# Minibinder substitutions against a PilN domain-containing protein

The target was a PilN domain-containing protein from a Deltaproteobacteria bacterium.

Target sequence: MIDDLTKKKVGPVKIMESLSLATPARLWLTEFRESGGNLTLAGLAVDNQTVADFLKSLATSAYFANVDLVETTQVEQEGVPLKKFSIRSQLLYQAALPPASPQKPAAPPAPAKGGK

Starting binder sequence: DEREEFRKILRKALAKARKEMEEMEEEAGEKVDPEDLRRLKEAFHEFEAFVEYAEKKGDSKELREKLLDKKMAFSKAMQRLMLELFAQALLN

Modelled complex:
């Protein structure tokens, strides 16, 4: 229908939910940046297996493609050794559905700021 | 010397957490659920209070486990807000 473009708006909520479900209990994100569909994540985990589990969870999600572990290093917090990781991925929120037809009906009698 | 090294580690961790919380507060503004922001501040204050307690008690295995638990709770509260901001950014 005329709201096919709203697919992007549903995507952010689903992406947030998917990330929350994908993060293991002993892994937490410290940095989250997206630009033009390119996602960069950084965080900490108790060990490399936990990082690997996170990568698998992301790779099976419909919203993440080309999940790549960029770097891991060992750090120490509160006397406990942890793994600091950095991951890159692409968000597929635009690839899940093609854009609607460019035949756009005349704007509804919309507010003056219809261009938003 | 060992106690002082432990105290330095704790103070550094607390300072980093405070900076992260303050930056999140500034960035979040009204974009996030205010209850989630309140929970972040509570988790930070619990971590802070336990760090101060740990500085007095000294290093032990039980203390390290509780410190990690408090830090994880703080970090998960931060993560929730980061995800809210990400979702807001994608809506625009």
């Amino acid at each position: 229908m005329i709201d096919d473009l709203t697919k992007k708006k549903v995507g952010p909520v689903k992406i947030m939910e998917s990330l929350s479900l994908a993060t293991p209990a002993r892994l937490w994100l410290t940095e989250f940046r997206e630009s033009g569909g390119n996602l960069t994540l950084a965080g900490l985990a108790v060990d490399n297996q936990t990082v690997a589990d996170f990568l698998k969870s992301l790779a099976t999600s419909a919203y993440f493609a080309n999940v790549d572990l960029v770097e891991t290093t060992q750090v120490e917090q509160e006397g406990v050794p942890l793994k600091k990781f950095s991951i890159r991925s692409q968000l597929l929120y635009q690839a899940a559905l093609p854009p609607a037809s460019p035949q756009k009906p005349a704007a509804p009698p919309a507010p003056a700021k219809g261009g938003k | 010397d060992e106690r002082e090294e432990f105290r330095k580690i704790l103070r550094k961790a607390l300072a980093k957490a405070r900076k992260e919380m303050e930056e999140m507060e500034e960035e979040a503004g009204e974009k996030v659920d205010p209850e989630d922001l309140r929970r972040l501040k509570e988790a930070f204050h619990e971590f802070e209070a336990f760090v101060e307690y740990a500085e007095k008690k000294g290093d032990s295995k039980e203390l390290r486990e509780k410190l990690l638990d408090k830090k994880m709770a703080f970090s998960k509260a931060m993560q929730r807000l980061m995800l809210e901001l990400f979702a807001q950014a994608l809506l625009n």

All structures here were modeled, and the effects on binding are computed estimates that have not been tested experimentally.

## Around target Trp28 and Leu29

The first candidate combined p.Leu68Met and p.Gln79Gly in binder helix 3, and predicted binding was reduced. Leu68 had rested against target Trp28, while Gln79 had hydrogen-bonded to the target Leu29 backbone. The candidate could not be placed reliably on the target, and neither substitution could be blamed individually. The starting design remained the template.

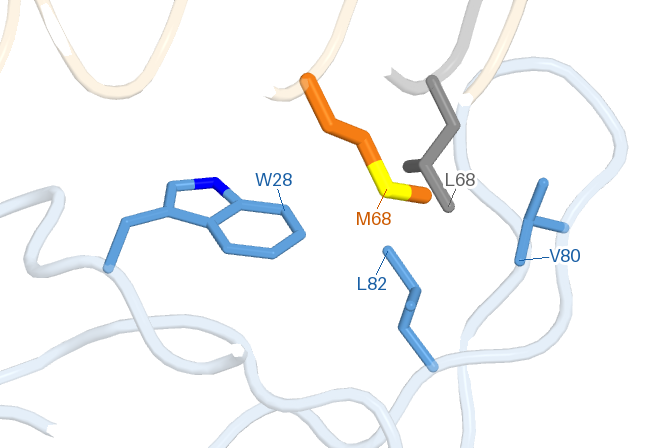
The p.Leu68Met site near target Trp28, Val80 and Leu82, with the old side chain in gray, the new one in orange and target residues in blue. Here and below, any dashes link polar atoms that lie close in one sampled model; the text follows the consensus of the predictions, so the two can differ.

The substitution p.Met72Ile was predicted to boost binding greatly and became the template. Methionine had touched only target Trp28, whereas isoleucine also met Arg26. Salt bridges appeared from binder Asp69 to target Arg26 and from binder Lys71 to target Glu78. The stiffer, branched side chain may have seated the helix better.

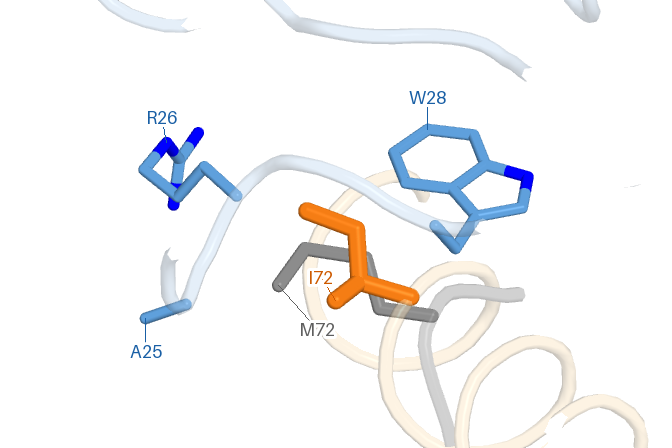
The p.Met72Ile site with target Ala25, Arg26 and Trp28.

With p.Gln79Ser, predicted binding improved again, and the template was updated. Serine kept the hydrogen bond to the target Leu29 backbone but gave up glutamine's packing against that residue. A short polar group probably fitted more easily beside this strand.

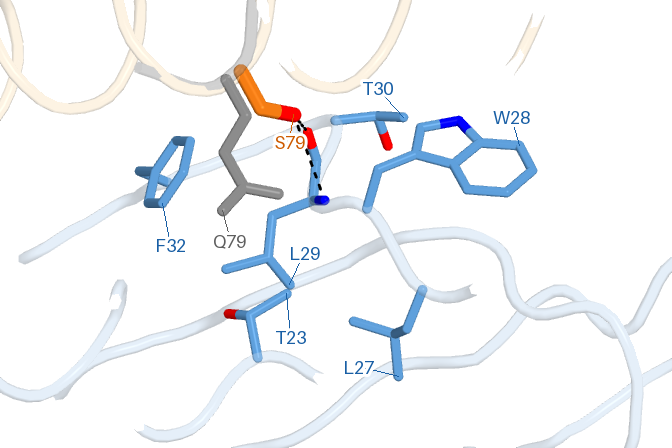
The p.Gln79Ser site with target Trp28, Leu29 and Thr30.

At the same position, p.Ser79Glu was computed to be unfavorable. Glutamate retained the backbone bond and restored packing on target Leu29, much like the original glutamine. Its length and charge may both have been costly so close to the strand, and Ser79 stayed.

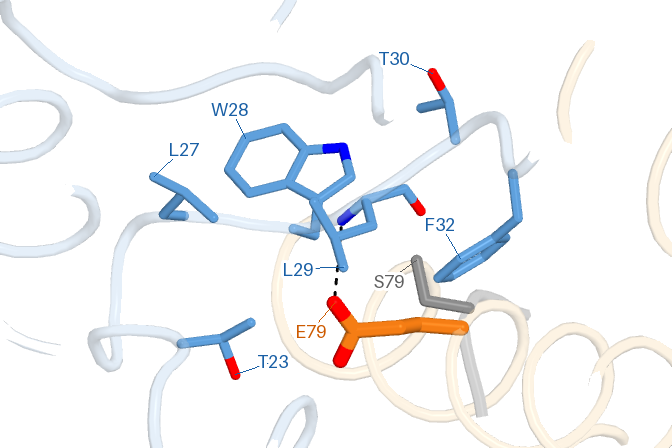
The p.Ser79Glu site with target Trp28, Leu29 and Thr30.

## The periphery and the binder's C-terminal end

In helix 2, p.Arg38Ala left predicted binding unchanged and was not adopted. Neither side chain engaged the target consistently, so removing the charge took nothing direct from the interface.

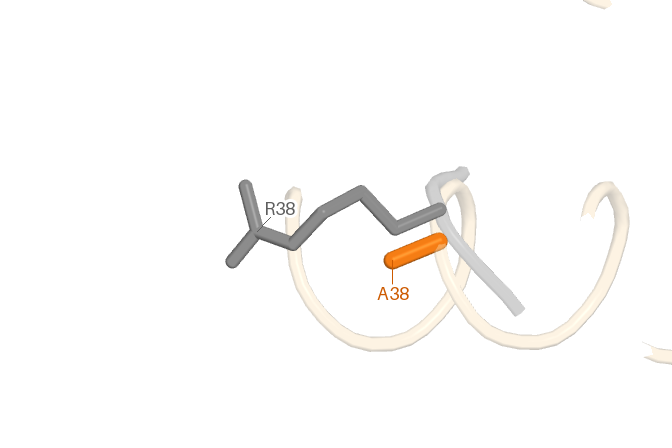
The p.Arg38Ala site, with no target residue near enough to be drawn.

Near the end of helix 3, p.Gln88Val was predicted to weaken binding sharply and was discarded. Neither residue made a lasting target contact, and small shifts elsewhere did not explain the loss. Valine's poor helix propensity may have disturbed this stretch.

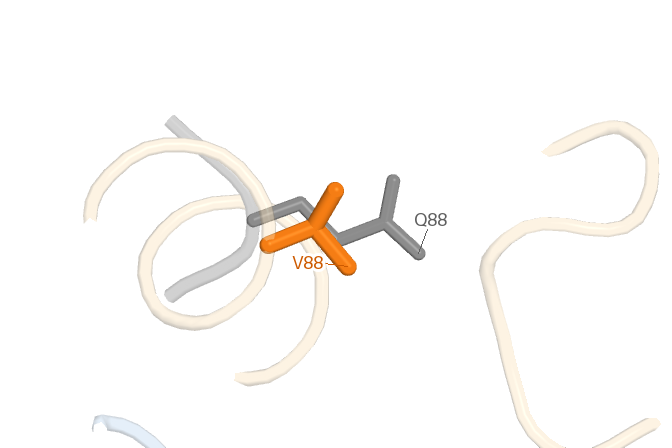
The p.Gln88Val site, with no target residue in drawing range.

Predicted binding was reduced by p.Leu90Ser, so leucine was retained. It had packed against target Pro12 and Glu34, but serine reached only Pro12. Binder Phe86 also lost touch with target Arg33 and Leu39, suggesting that leucine's bulk supported the neighboring packing.

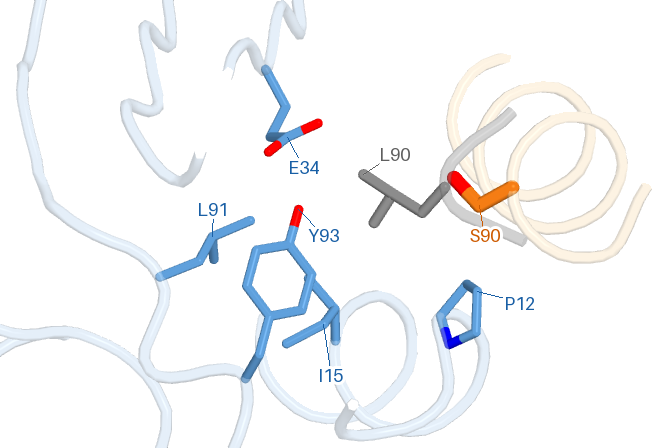
The p.Leu90Ser site with target Pro12, Ile15 and Glu34.

Together, p.Lys66Glu, p.Ala89Arg and p.Leu91Met were predicted to strengthen binding, and all three entered the template. Position 66 stayed clear of the target. Arg89 hydrogen-bonded to the target Phe32 backbone, which alanine had not reached. Met91 kept leucine's contact with target Pro12 and added a bond from its own backbone to target Lys9. These bonds may have secured the helix end, though no substitution was tested alone.

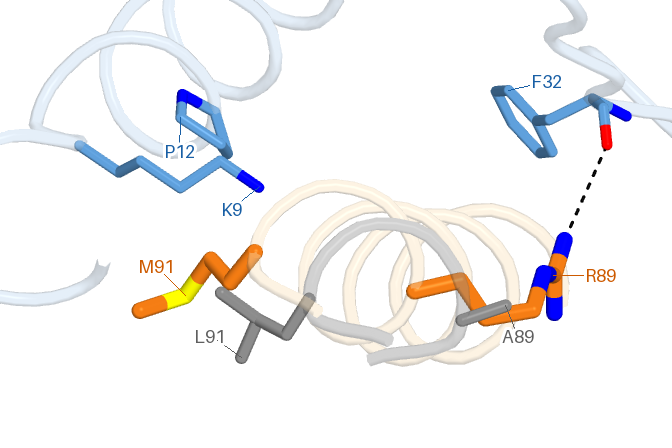
The p.Leu91Met and p.Ala89Arg sites with target Lys9, Pro12 and Phe32.

## The target's Glu78 loop and Met16 helix

The pair p.Lys16Arg and p.Leu67Tyr was computed to be favorable and was carried forward. Both original residues had only grazed the target around Glu78. From helix 1, Arg16 formed a hydrogen bond with target Gln77 and a salt bridge with Glu78. Tyr67 bonded to the target Glu78 backbone and lay against Val80. Both brought hydrogen-bond donors within reach of this acidic loop, but their separate contributions were unresolved.

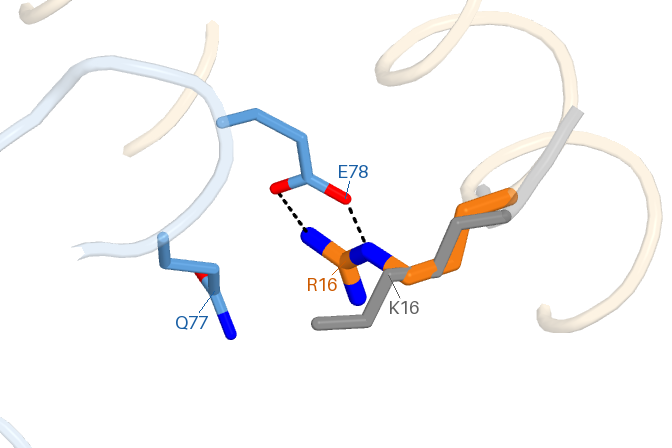
The p.Lys16Arg site with target Gln77 and Glu78.

Predicted binding was unchanged by p.Arg80Met, and the template kept arginine. Methionine lost the hydrogen bond to target Ser20 and merely brushed Met16 and Ser20, so that bond appeared dispensable.

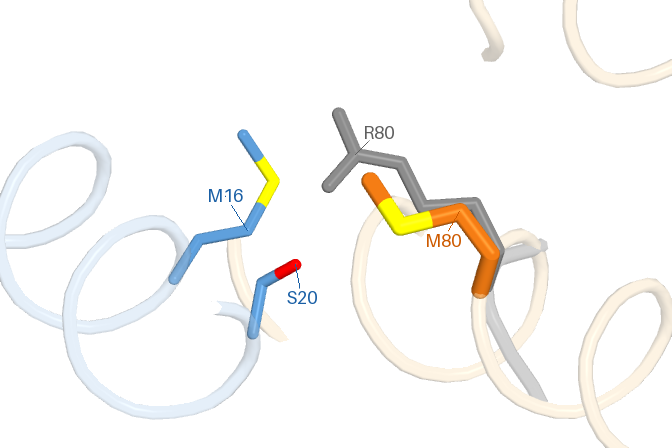
The p.Arg80Met site with target Met16 and Ser20.

One turn further along, p.Leu83Phe was predicted to diminish binding and was not kept. The ring preserved leucine's contacts with target Met16 and Phe32 and added Leu19, while binder Arg80 lost its bond to target Ser20. Because that bond had seemed expendable, crowding in the hydrophobic groove was the likelier cause.

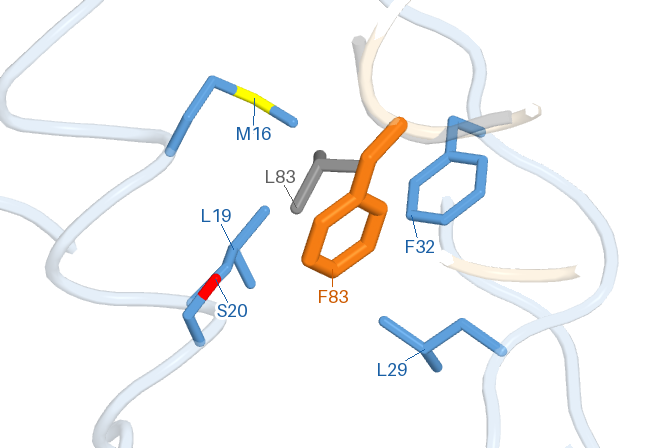
The p.Leu83Phe site with target Met16, Leu19 and Phe32.

Combining p.Arg16Ile with p.Ile72Leu greatly reduced predicted binding, and the template stood. Ile16 still touched target Glu78 but could make neither of arginine's polar bonds. Leu72 stayed on target Trp28 while exchanging Arg26 for Val46. Two parts of the interface changed at once, and either could have driven the loss.

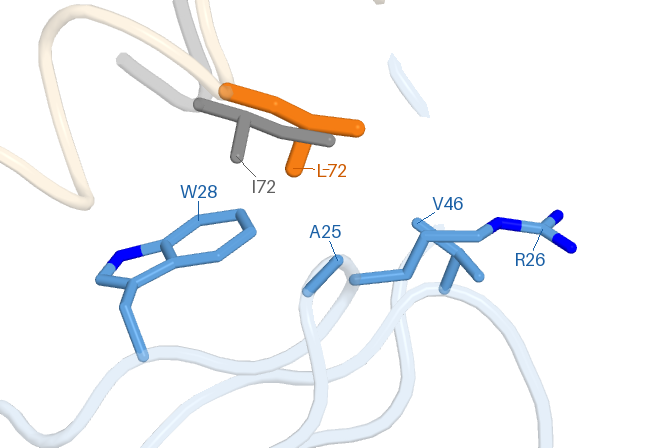
The p.Ile72Leu site with target Arg26, Trp28 and Val46.

A candidate carrying p.Ala13Asn and p.Leu90Lys was computed to be strongly unfavorable and was dropped. Asn13 turned alanine's packing on target Glu78 into a hydrogen bond, and Lys90 replaced leucine's packing on target Glu34 with a salt bridge. Meanwhile, binder Ile9 and Lys71 lost contacts around the Glu78 loop. The new polar bonds may not have repaid the lost packing and displaced water.

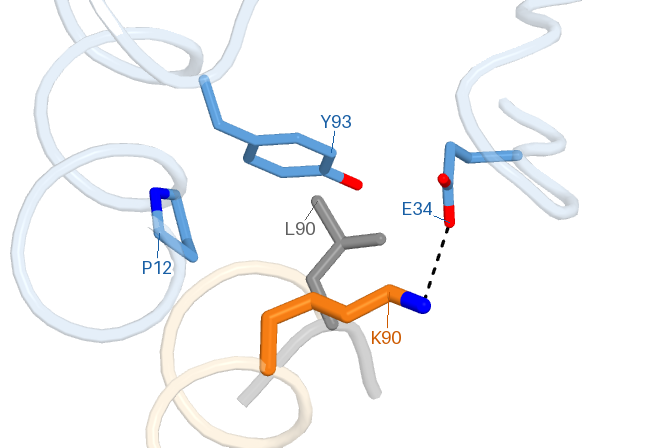
The p.Leu90Lys site with target Pro12, Glu34 and Tyr93.

In helix 1, p.Ile9Leu made no appreciable difference to predicted binding. Both isomers lay against target Glu78 and Gly79, suggesting little preference in shape, and Ile9 remained.

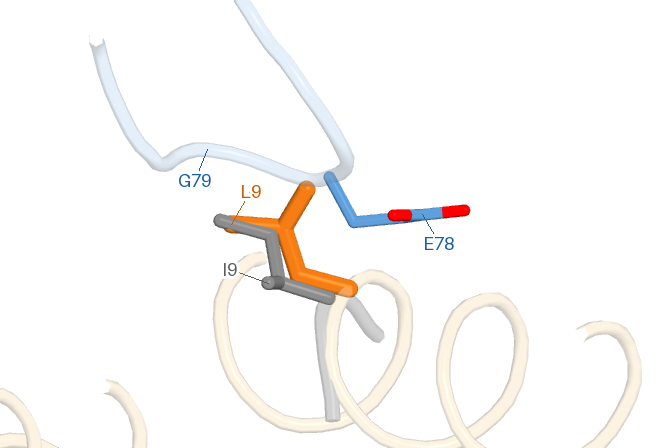
The p.Ile9Leu site with target Glu78 and Gly79.

## Along helix 3

The combination of p.Tyr67His, p.Leu83Met and p.Phe86Pro was predicted to weaken binding severely and was set aside. His67 touched target Glu78 but lacked tyrosine's backbone bond and Val80 contact. Met83 traded target Phe32 for Leu19. Pro86 lost all of phenylalanine's packing on target Phe32, Arg33, Glu34 and Leu39, and binder Arg89 lost its hydrogen bond. A helix-breaking proline was the most plausible cause, although it was not isolated.

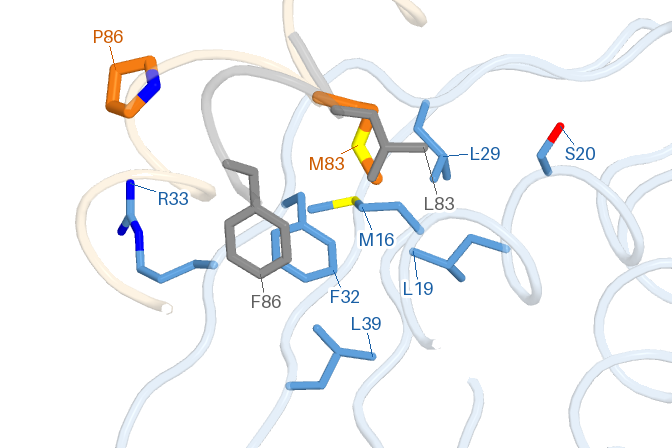
The p.Leu83Met and p.Phe86Pro sites with target Met16, Leu19, Phe32, Arg33 and Leu39.

With p.Lys76Asp, predicted binding was reduced, so lysine stayed. Its amine had bonded to the backbone of target Pro24 and Leu27. Aspartate bonded instead to target Trp28 and the Arg26 backbone, while binder Met82 and Leu83 lost packing. A long donor side chain probably suited the backbone carbonyls here better than a short acid.

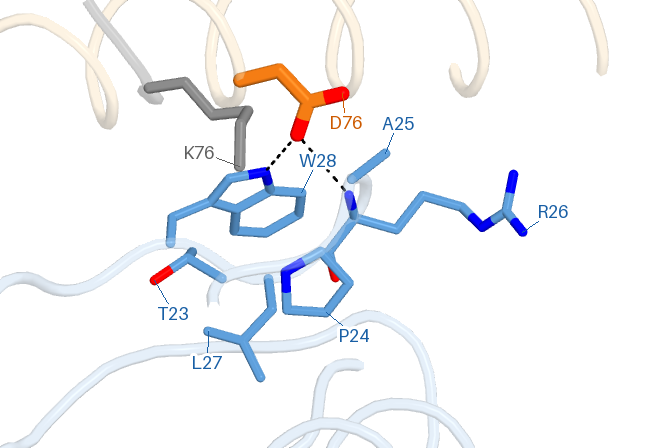
The p.Lys76Asp site with target Pro24, Arg26, Leu27 and Trp28.

Introducing p.Leu68Val, p.Arg80His and p.Leu83Met together left predicted binding unchanged, and none was adopted. Val68 settled against target Val80, which leucine had only skimmed, and His80 gave up the bond to target Ser20. Met83 kept target Met16 and Phe32 and added Leu19 and Ser20. Flexible methionine seemed to fit the groove, though offsetting effects were possible.

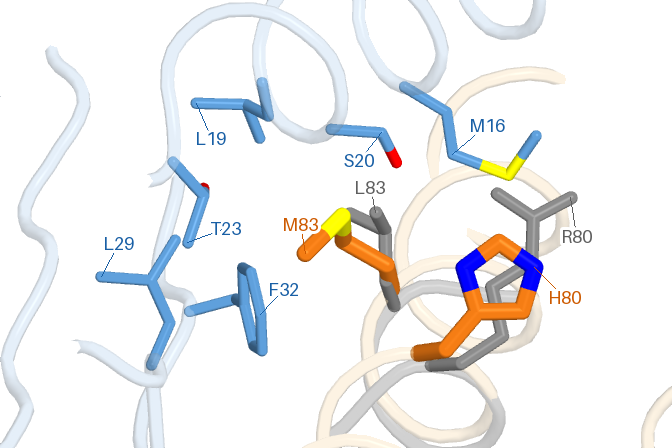
The p.Leu83Met and p.Arg80His sites with target Met16, Leu19, Ser20 and Phe32.

## Both ends and the center of the interface

The substitution p.Arg16His was computed to be neutral, and the template retained arginine. Histidine replaced the salt bridge to target Glu78 and the bond to Gln77 with a hydrogen bond to Glu78. A polar partner for that residue apparently sufficed without a full positive charge.

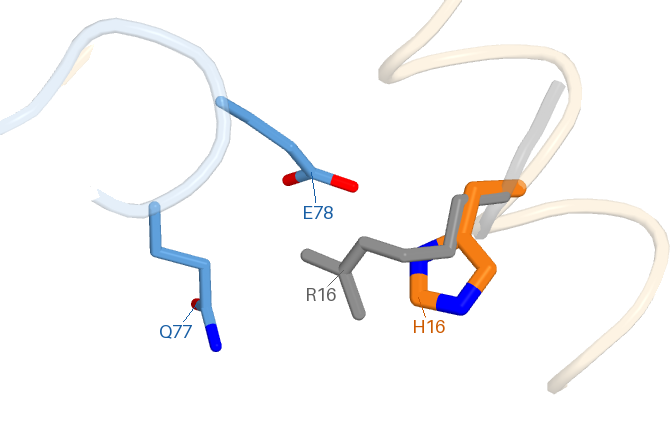
The p.Arg16His site with target Gln77 and Glu78.

Predicted binding was greatly reduced by p.Asp69Glu, p.Ser79Val and p.Leu83Phe together, and they were rejected. The original residues had supplied a salt bridge to target Arg26, a bond to the Leu29 backbone and packing on Met16 and Phe32, respectively. The candidate had no dependable binding arrangement, so its contacts were unknown. Phe83 had already been unfavorable alone, and removing the Ser79 hydroxyl may have compounded the loss.

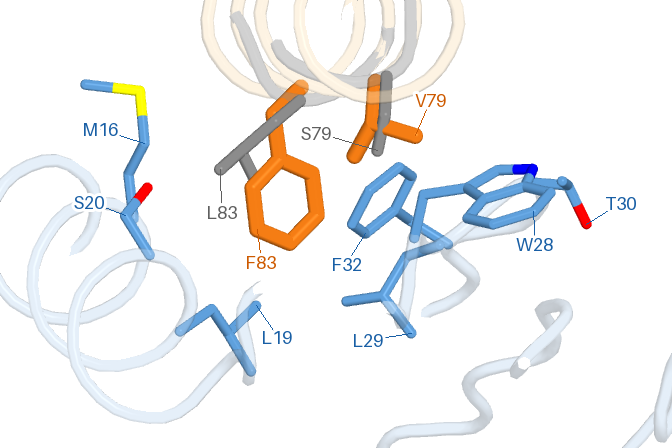
The p.Leu83Phe and p.Ser79Val sites, overlaid on the template's pose, with target Met16, Trp28, Leu29 and Phe32.

## The complete interface

The best design carried p.Lys16Arg, p.Lys66Glu, p.Leu67Tyr, p.Met72Ile, p.Gln79Ser, p.Ala89Arg and p.Leu91Met. Its interface was modeled with confidence, and its predicted binding was greatly improved over the start.

Final binder sequence: DEREEFRKILRKALARARKEMEEMEEEAGEKVDPEDLRRLKEAFHEFEAFVEYAEKKGDSKELREEYLDKKIAFSKAMSRLMLELFAQRLMN

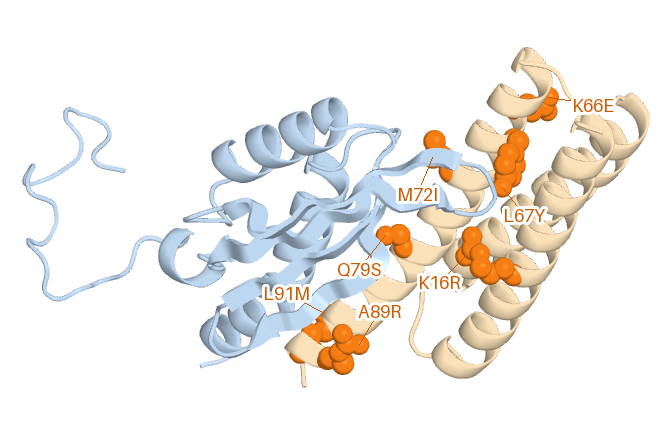
The final complex, with the target in pale blue, the binder in pale orange and side chains that differ from the start as orange spheres.

The predictions favored an intact helix 3 as the main binding surface. At its center, they preferred branched, hydrophobic Ile72 against target Arg26 and Trp28, a long donor such as Lys76 for the Pro24 and Leu27 backbone, and small, polar Ser79 for the Leu29 backbone. Binder Asp69 and Lys71 supplied complementary charges for target Arg26 and Glu78.

Toward the binder's C-terminus, the models favored nonpolar packing: Leu83, or possibly methionine, between target Met16 and Phe32, aromatic Phe86 on the Phe32 strand, and Leu90 by Pro12. Arg89 and Met91 belonged to a favorable set. At the other end, the target's Glu78 loop was suited by Tyr67 together with arginine or histidine at binder position 16. Binder positions 9, 38 and 80 tolerated the changes tried.

The predictions argued against acids at binder positions 76 and 79, phenylalanine at 83, serine at 90 and valine at 88, even though that last position lay off the interface. Proline at 86 and lysine at 90 appeared only in strongly unfavorable combinations. Added contacts did not reliably improve predicted binding, and side chains that fitted while preserving their neighbors' packing generally fared better.